# Exploring a minibinder's interface with a bacterial repressor

The starting design is a 67-residue minibinder modelled against a transcriptional repressor from Bacteria candidate phyla, or possibly one domain of that protein. Every structure and every effect on binding described here is predicted by computation, with nothing measured.

Target sequence: MKNTKFTQELRGIFAASAKPLTVADILGILRLKKLRPNKTTIYRQLEKMTRAKDLEHVHFESRGLGYEKAREHHHHLICNSCEKIEDLVIKDEQKMFDRLLGRKEFKAQEHHLEIFGLCMACSR

Starting binder: FNEDDVVADVKPFRPGGRPWLAVHVYDRKDRSVSIILSVLAPEDEQDEARALARAVFIEIVRAMENQ

Folding the sequences together gives this model.
Amino acid sequence: MKNTKFTQELRGIFAASAKPLTVADILGILRLKKLRPNKTTIYRQLEKMTRAKDLEHVHFESRGLGYEKAREHHHHLICNSCEKIEDLVIKDEQKMFDRLLGRKEFKAQEHHLEIFGLCMACSR
Amino acid sequence: FNEDDVVADVKPFRPGGRPWLAVHVYDRKDRSVSIILSVLAPEDEQDEARALARAVFIEIVRAMENQ
Repeated sequence: MKNTKFTQELRGIFAASAKPLTVADILGILRLKKLRPNKTTIYRQLEKMTRAKDLEHVHFESRGLGYEKAREHHHHLICNSCEKIEDLVIKDEQKMFDRLLGRKEFKAQEHHLEIFGLCMACSR
Repeated sequence: FNEDDVVADVKPFRPGGRPWLAVHVYDRKDRSVSIILSVLAPEDEQDEARALARAVFIEIVRAMENQ
């Protein structure tokens, strides 16, 4: 076995998760599995997986940097009150970016958009 | 809605050595909606990233006003 135990555990965690996860979330999941790796090891492995395009970054306004399994291009709507996360797909997104830039020399080859507001339940 | 009230704060970050720019955009007079746009881009393109993120935010707010 040439893969590390942590690499396999992390792949399993993200395969089972429908949501982006912070390092704190991952530590919590690993604790339930009776595992307690140090944070430096987890950050190093997560960034290795991100460079390999297995994961992508997600920013939370209050929780900071998170990670999710790489998949088809999508974005997030995040409720500022209850922190519920909904997937957002922007139709014709590249056309919108091209129009807004007015130029094609700046390309957001890899990008993420998080929109923060109130969900329907919290906006009442 | 006044575009002059839009603030776009750029924060470089380099997790694992790759250059990213995270741009937090909001209306300083109405913080009920905001965005973070993160782009893979070198740190000397902060003005470009800021301009894109500002434009995306304005588009979103204007789309909401037309609903």

The binder's third strand lies along a target strand, making backbone hydrogen bonds to the target's Glu110, His112, Glu114 and Phe116. On one side of this shared sheet, the binder's first two strands face a largely polar target surface that includes His57, His59 and Glu61. On the other, the binder's helix covers a hydrophobic patch around the target's Phe97, Leu100, Leu101 and Phe106.

Each trial makes one binder mutation in the parent sequence, meaning the best design so far, and is judged against that parent.

## Trial 1: p.Val56Phe

With p.Val56Phe in the binder's helix, predicted binding is essentially unchanged. Valine touches the target's Phe97 and Leu113, while the larger phenylalanine keeps Phe97 and trades Leu113 for Met96 and Leu100. One set of hydrophobic contacts seems about as good as the other, and valine stays.

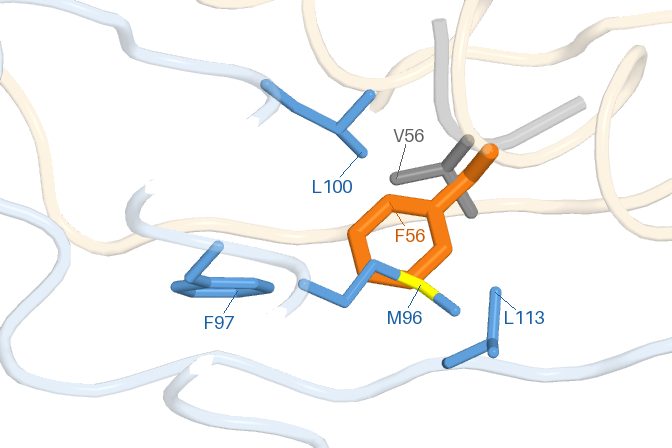
The p.Val56Phe site, with the old side chain in gray, the new one in orange, and target Met96, Phe97, Leu100 and Leu113 in blue. Each close-up shows one of several predicted models, with close polar atoms joined by dashes; the text counts only contacts that most of the models share.

## Trial 2: p.Ile35Tyr

The third-strand mutation p.Ile35Tyr gives a much poorer predicted binder and is dropped. Tyrosine meets the same target residues as isoleucine, Leu113 and Ile115, but binder Val56 loses touch with Leu113. The bulky ring and its polar hydroxyl may fit badly in this hydrophobic seam.

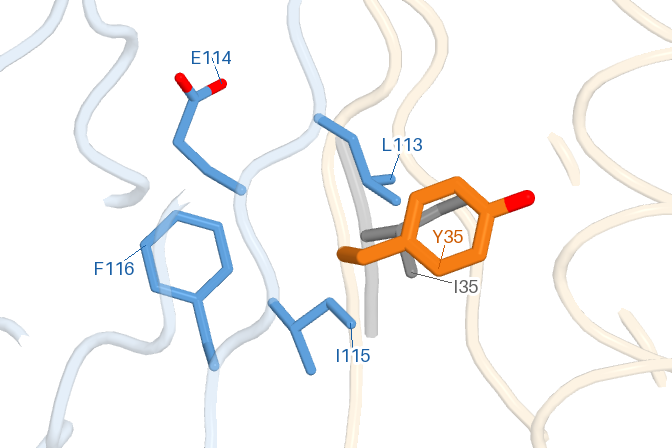
Binder mutation p.Ile35Tyr beside target Leu113, Glu114, Ile115 and Phe116.

## Trial 3: p.Arg18Glu

Reversing a second-strand charge with p.Arg18Glu leaves predicted binding about the same. Arginine rests against target Arg51 and forms a salt bridge to Glu110, but also sits near the target's positive Lys53. Glutamate replaces all this with a salt bridge to Arg51. Elsewhere, binder Leu37 reaches target His111, and binder Glu59 reaches target Met96. The gains and losses may cancel, and the parent keeps arginine.

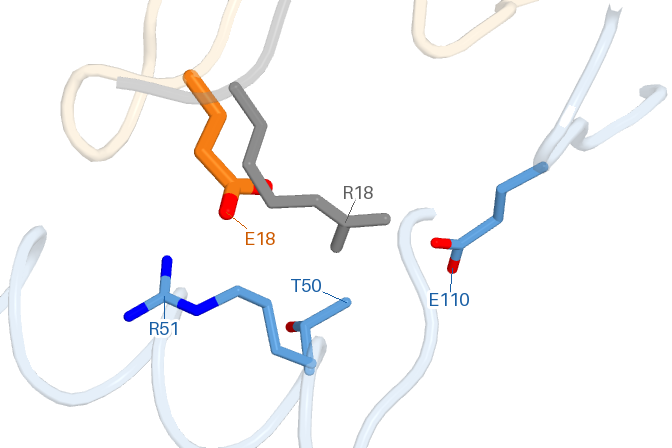
Target Thr50, Arg51 and Glu110 around p.Arg18Glu.

## Trial 4: p.Ser38Thr

On the third strand, p.Ser38Thr is expected neither to help nor to hurt. Both residues hydrogen-bond to target His59 and pair with the backbone of target His112. Threonine, a methyl group larger, also presses against His59, apparently to little benefit. Serine is retained.

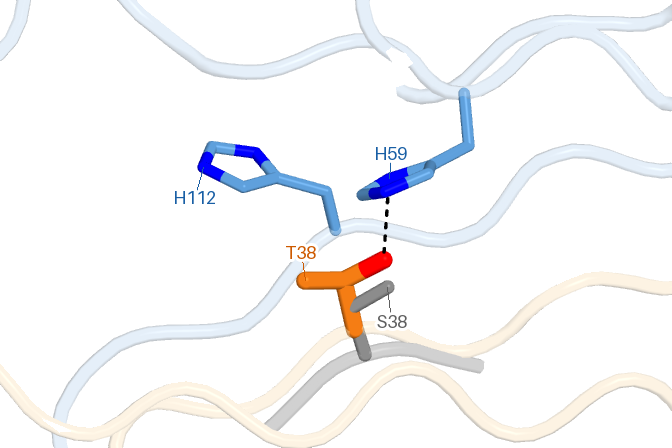
A close view of p.Ser38Thr with target His59 and His112.

## Trial 5: p.Pro15Gln

The first-strand mutation p.Pro15Gln improves predicted binding and enters the parent sequence. Proline lies against target Glu47 and Leu65, whereas glutamine contacts target Thr50 and Tyr67 and hydrogen-bonds to the latter. The backbones of binder Gly16 and Gly17 now hydrogen-bond to target Glu47. Binder Phe13 also reaches target His57, although binder Val56 parts from target Leu113.

Proline restricts the backbone, so removing it may let the adjoining loop settle against the target. The benefit need not come from glutamine's own contacts.

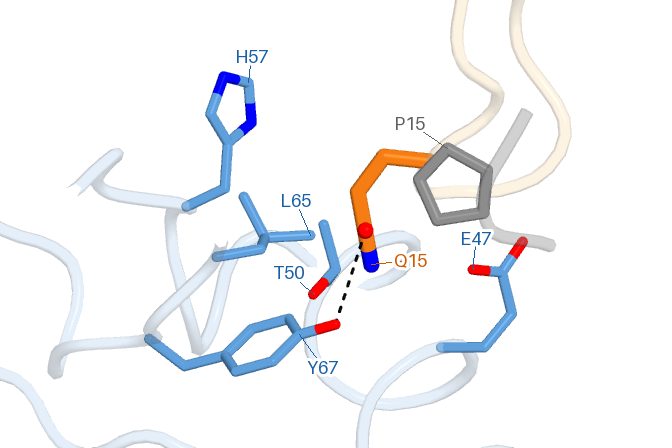
The p.Pro15Gln site among target Glu47, Thr50, His57, Leu65 and Tyr67.

## Trial 6: p.Leu40Ile

At the end of the third strand, p.Leu40Ile is expected to reduce affinity sharply, so leucine stays. Isoleucine still touches target Glu110 but lacks leucine's backbone hydrogen bond to it. Among more distant shifts, binder Gln15 stops packing against target Tyr67, and binder Gly17 loses its bond to target Glu47. Isoleucine branches closer to the backbone, which may disturb the strand pairing here.

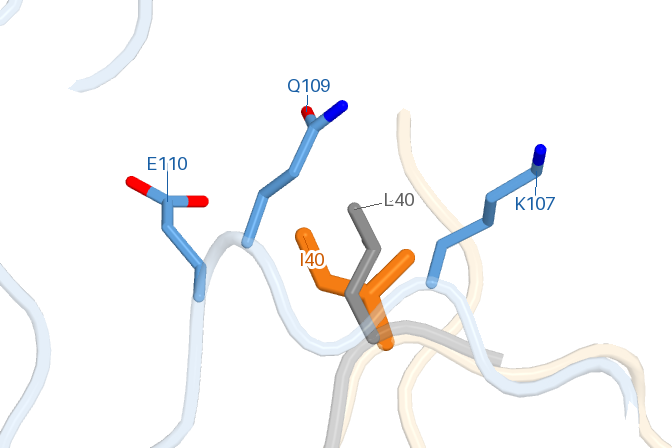
Binder mutation p.Leu40Ile next to target Lys107, Gln109 and Glu110.

## Trial 7: p.Trp20His

With p.Trp20His on the second strand, predicted binding is greatly reduced. Tryptophan spans the target's His57, Glu110 and His112, while histidine finds no lasting contact, probably because its ring is too small to bridge the gap. Binder Gly16 and Gly17 also lose their bonds to target Glu47, though binder Val56 regains target Leu113. The parent keeps tryptophan.

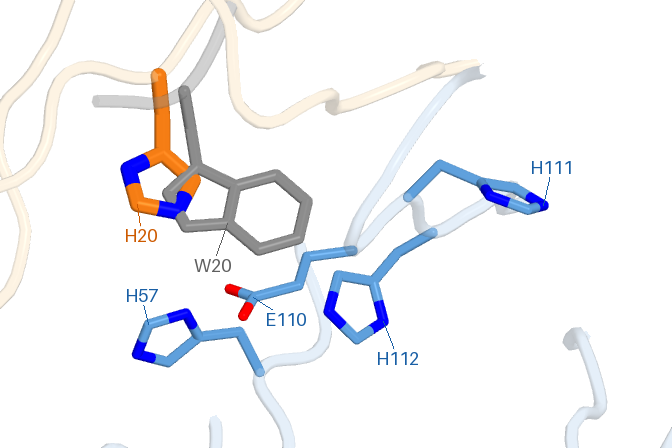
Target His57, Glu110, His111 and His112 around p.Trp20His.

## Trial 8: p.Glu59Ser

The helix mutation p.Glu59Ser makes little difference to predicted binding and is not carried forward. Glutamate forms a salt bridge with target Arg99, whereas the short serine only grazes target Met96 and Leu100. The bridge therefore seems to contribute little, as is common where water competes for both charges.

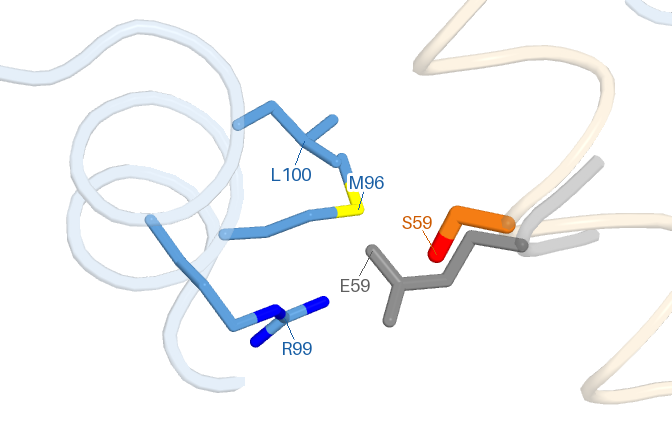
The p.Glu59Ser site with target Met96, Arg99 and Leu100.

## Trial 9: p.Phe13Tyr

On the first strand, p.Phe13Tyr is expected to enhance affinity, and it joins the parent sequence. Tyrosine preserves phenylalanine's packing against target His57 and His59 and adds a hydrogen bond to His57. Binder Gln15 now touches that histidine too, and binder Val56 recovers target Leu113. A ring bearing a hydroxyl plausibly suits histidines, which are both flat and polar.

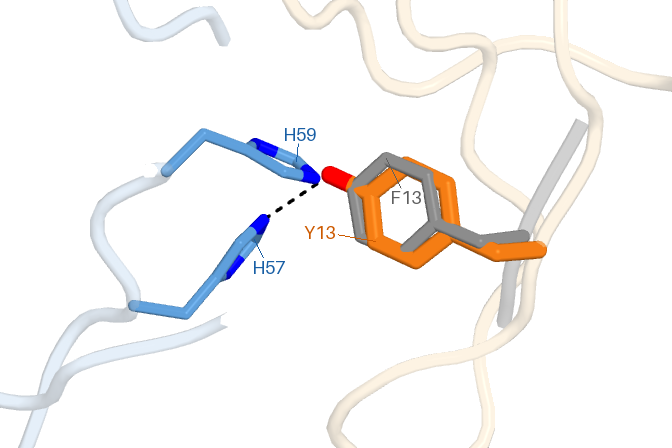
Binder mutation p.Phe13Tyr beside target His57 and His59.

## Trial 10: p.Glu48Thr

After p.Glu48Thr in the helix, predicted binding stays roughly level. Glutamate and threonine both lean on target Phe106, suggesting that this contact needs neither a negative charge nor a long side chain. Glutamate remains.

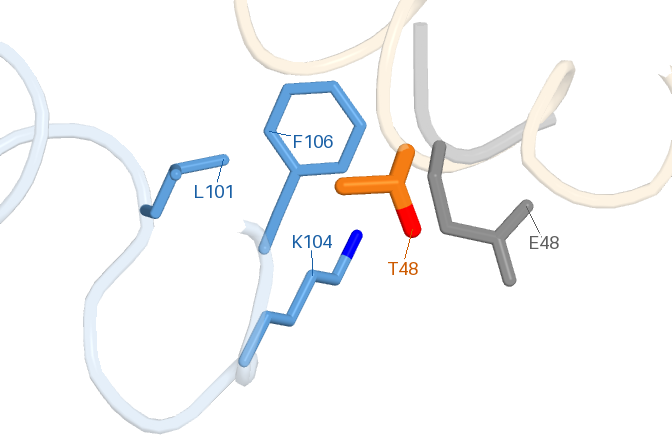
A close view of p.Glu48Thr with target Leu101, Lys104 and Phe106.

## Trial 11: p.Ile36Val

Shortening a third-strand side chain with p.Ile36Val makes a far poorer predicted binder, so isoleucine is kept. Valine retains the contacts with target His59 and Phe116 and the backbone bond to Glu114, and even adds target Glu61. However, binder Ser38 loses its hydrogen bond to His59. Isoleucine's extra carbon may help position that histidine, though the contacts only partly explain so large an effect.

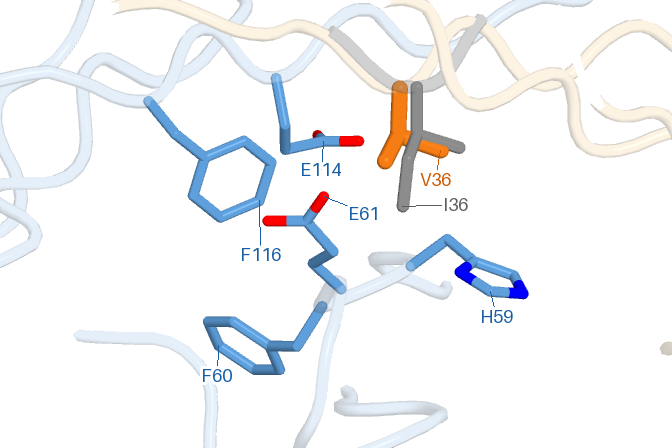
The p.Ile36Val site among target His59, Phe60, Glu61, Glu114 and Phe116.

## Trial 12: p.Gln15Ala

Back on the first strand, p.Gln15Ala leaves predicted binding effectively unchanged. Alanine still touches target His57 but gives up glutamine's packing and hydrogen bond with target Tyr67. The binder loop's bonds to target Glu47 survive. This supports the idea that the gain in trial 5 comes mainly from removing proline. Glutamine stays in the parent sequence.

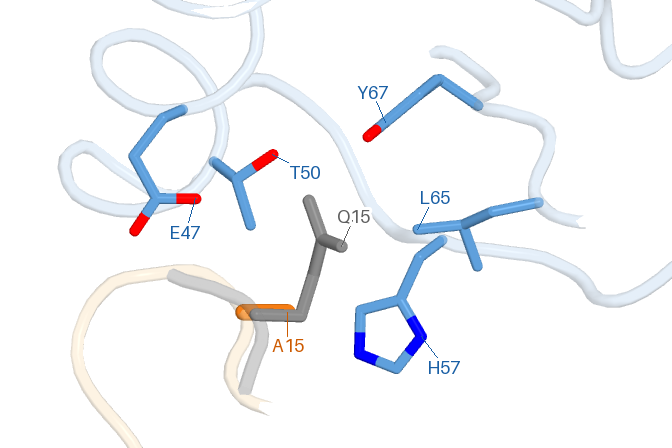
Target Glu47, Thr50, His57, Leu65 and Tyr67 around p.Gln15Ala.

## Trial 13: p.Glu48Tyr

Placing a ring on the helix with p.Glu48Tyr has no clear effect on predicted affinity, and the mutation is set aside. Tyrosine contacts target Phe106, just as glutamate and threonine do. With such different side chains faring alike, this position appears permissive.

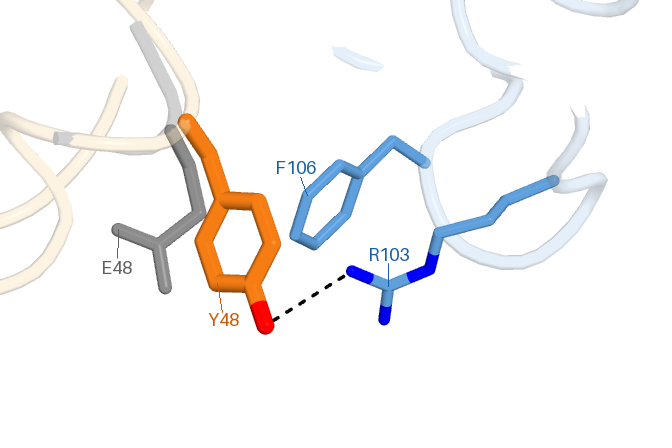
Binder mutation p.Glu48Tyr near target Arg103 and Phe106.

## Trial 14: p.Ile35Val

The third-strand mutation p.Ile35Val yields about as good a predicted binder as the parent sequence, which stays as it is. Valine keeps isoleucine's contact with target Ile115 but no longer reaches Leu113. Taken with trial 2, this suggests that the site accepts a smaller aliphatic residue much more readily than a large polar ring.

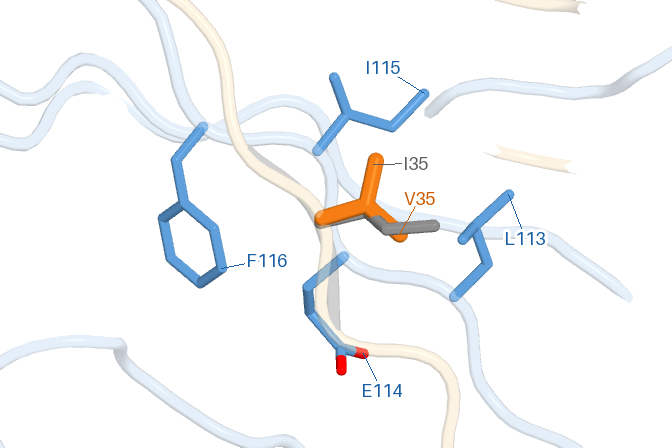
The p.Ile35Val site with target Leu113, Glu114, Ile115 and Phe116.

## Trial 15: p.Tyr13Glu

On the first strand, p.Tyr13Glu is expected to hurt binding and is not adopted. Tyrosine engages both His57 and His59 of the target, while glutamate touches and hydrogen-bonds to His59 alone. Binder Gln15 lets go of target Tyr67, and binder Gly17 of target Glu47. New contacts from binder Trp20 and Ser38 to target His111 and His112, respectively, apparently cannot make up for the missing ring.

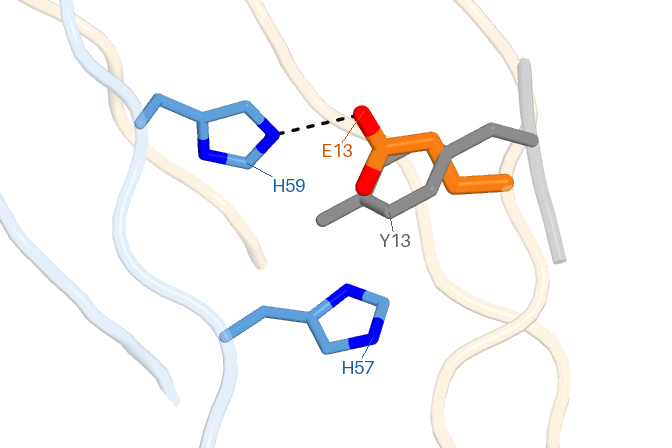
A close view of p.Tyr13Glu with target His57 and His59.

## Trial 16: p.Tyr13Asn

With p.Tyr13Asn at the same position, predicted binding is strongly reduced, and tyrosine stays. Asparagine loses target His57 and merely brushes His59 and Leu65. Binder Gln15 again stops packing against target Tyr67, and binder Gly17 loses its bond to target Glu47. Being shorter than glutamate, asparagine probably cannot engage either histidine well.

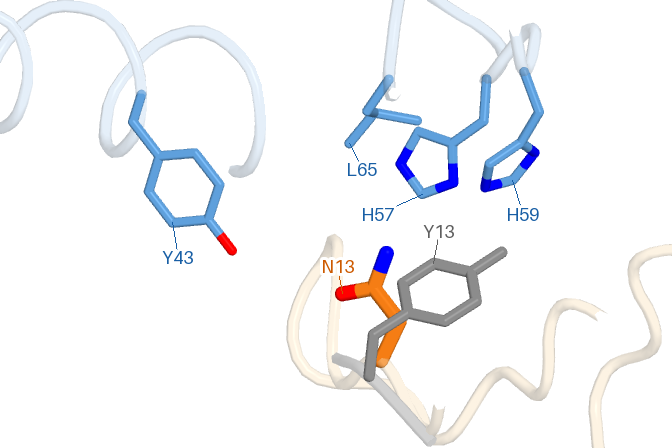
Target Tyr43, His57, His59 and Leu65 around p.Tyr13Asn.

## The resulting design

The best design overall carries p.Phe13Tyr and p.Pro15Gln. It is a far better predicted binder than the starting design, and its interface is modelled with confidence.

Final binder: FNEDDVVADVKPYRQGGRPWLAVHVYDRKDRSVSIILSVLAPEDEQDEARALARAVFIEIVRAMENQ

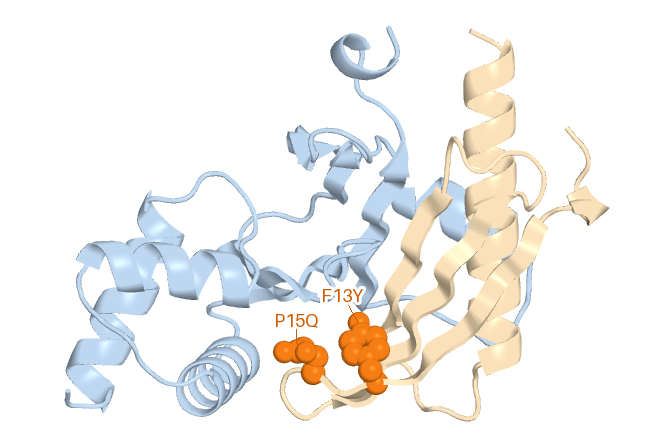
The whole final complex, with the target in pale blue, the binder in pale orange, and the side chains from p.Phe13Tyr and p.Pro15Gln as orange spheres.

## What this target wants from a binder

The predictions favor a binder strand paired with the target's backbone from Glu110 to Phe116, with closely fitted side chains. They prefer isoleucine to valine at binder position 36 and leucine to isoleucine at 40, conservative as those swaps look. Position 35 takes isoleucine or valine, and position 38 takes serine or threonine, either of which hydrogen-bonds to target His59.

Around the target's histidines, the predictions favor large aromatic residues: tryptophan at binder position 20 and tyrosine at 13, where the hydroxyl can bond to target His57. At binder position 15, glutamine or alanine appears to let the neighboring glycine loop reach target Glu47. The binder's helix is more forgiving, with no clear preference among the residues tried at 48, 56 and 59.

For predicted affinity, the binder choices to avoid are proline at 15, smaller polar residues at 13 or 20, tyrosine at 35, and changes that loosen the third strand's hydrogen bonds to the target.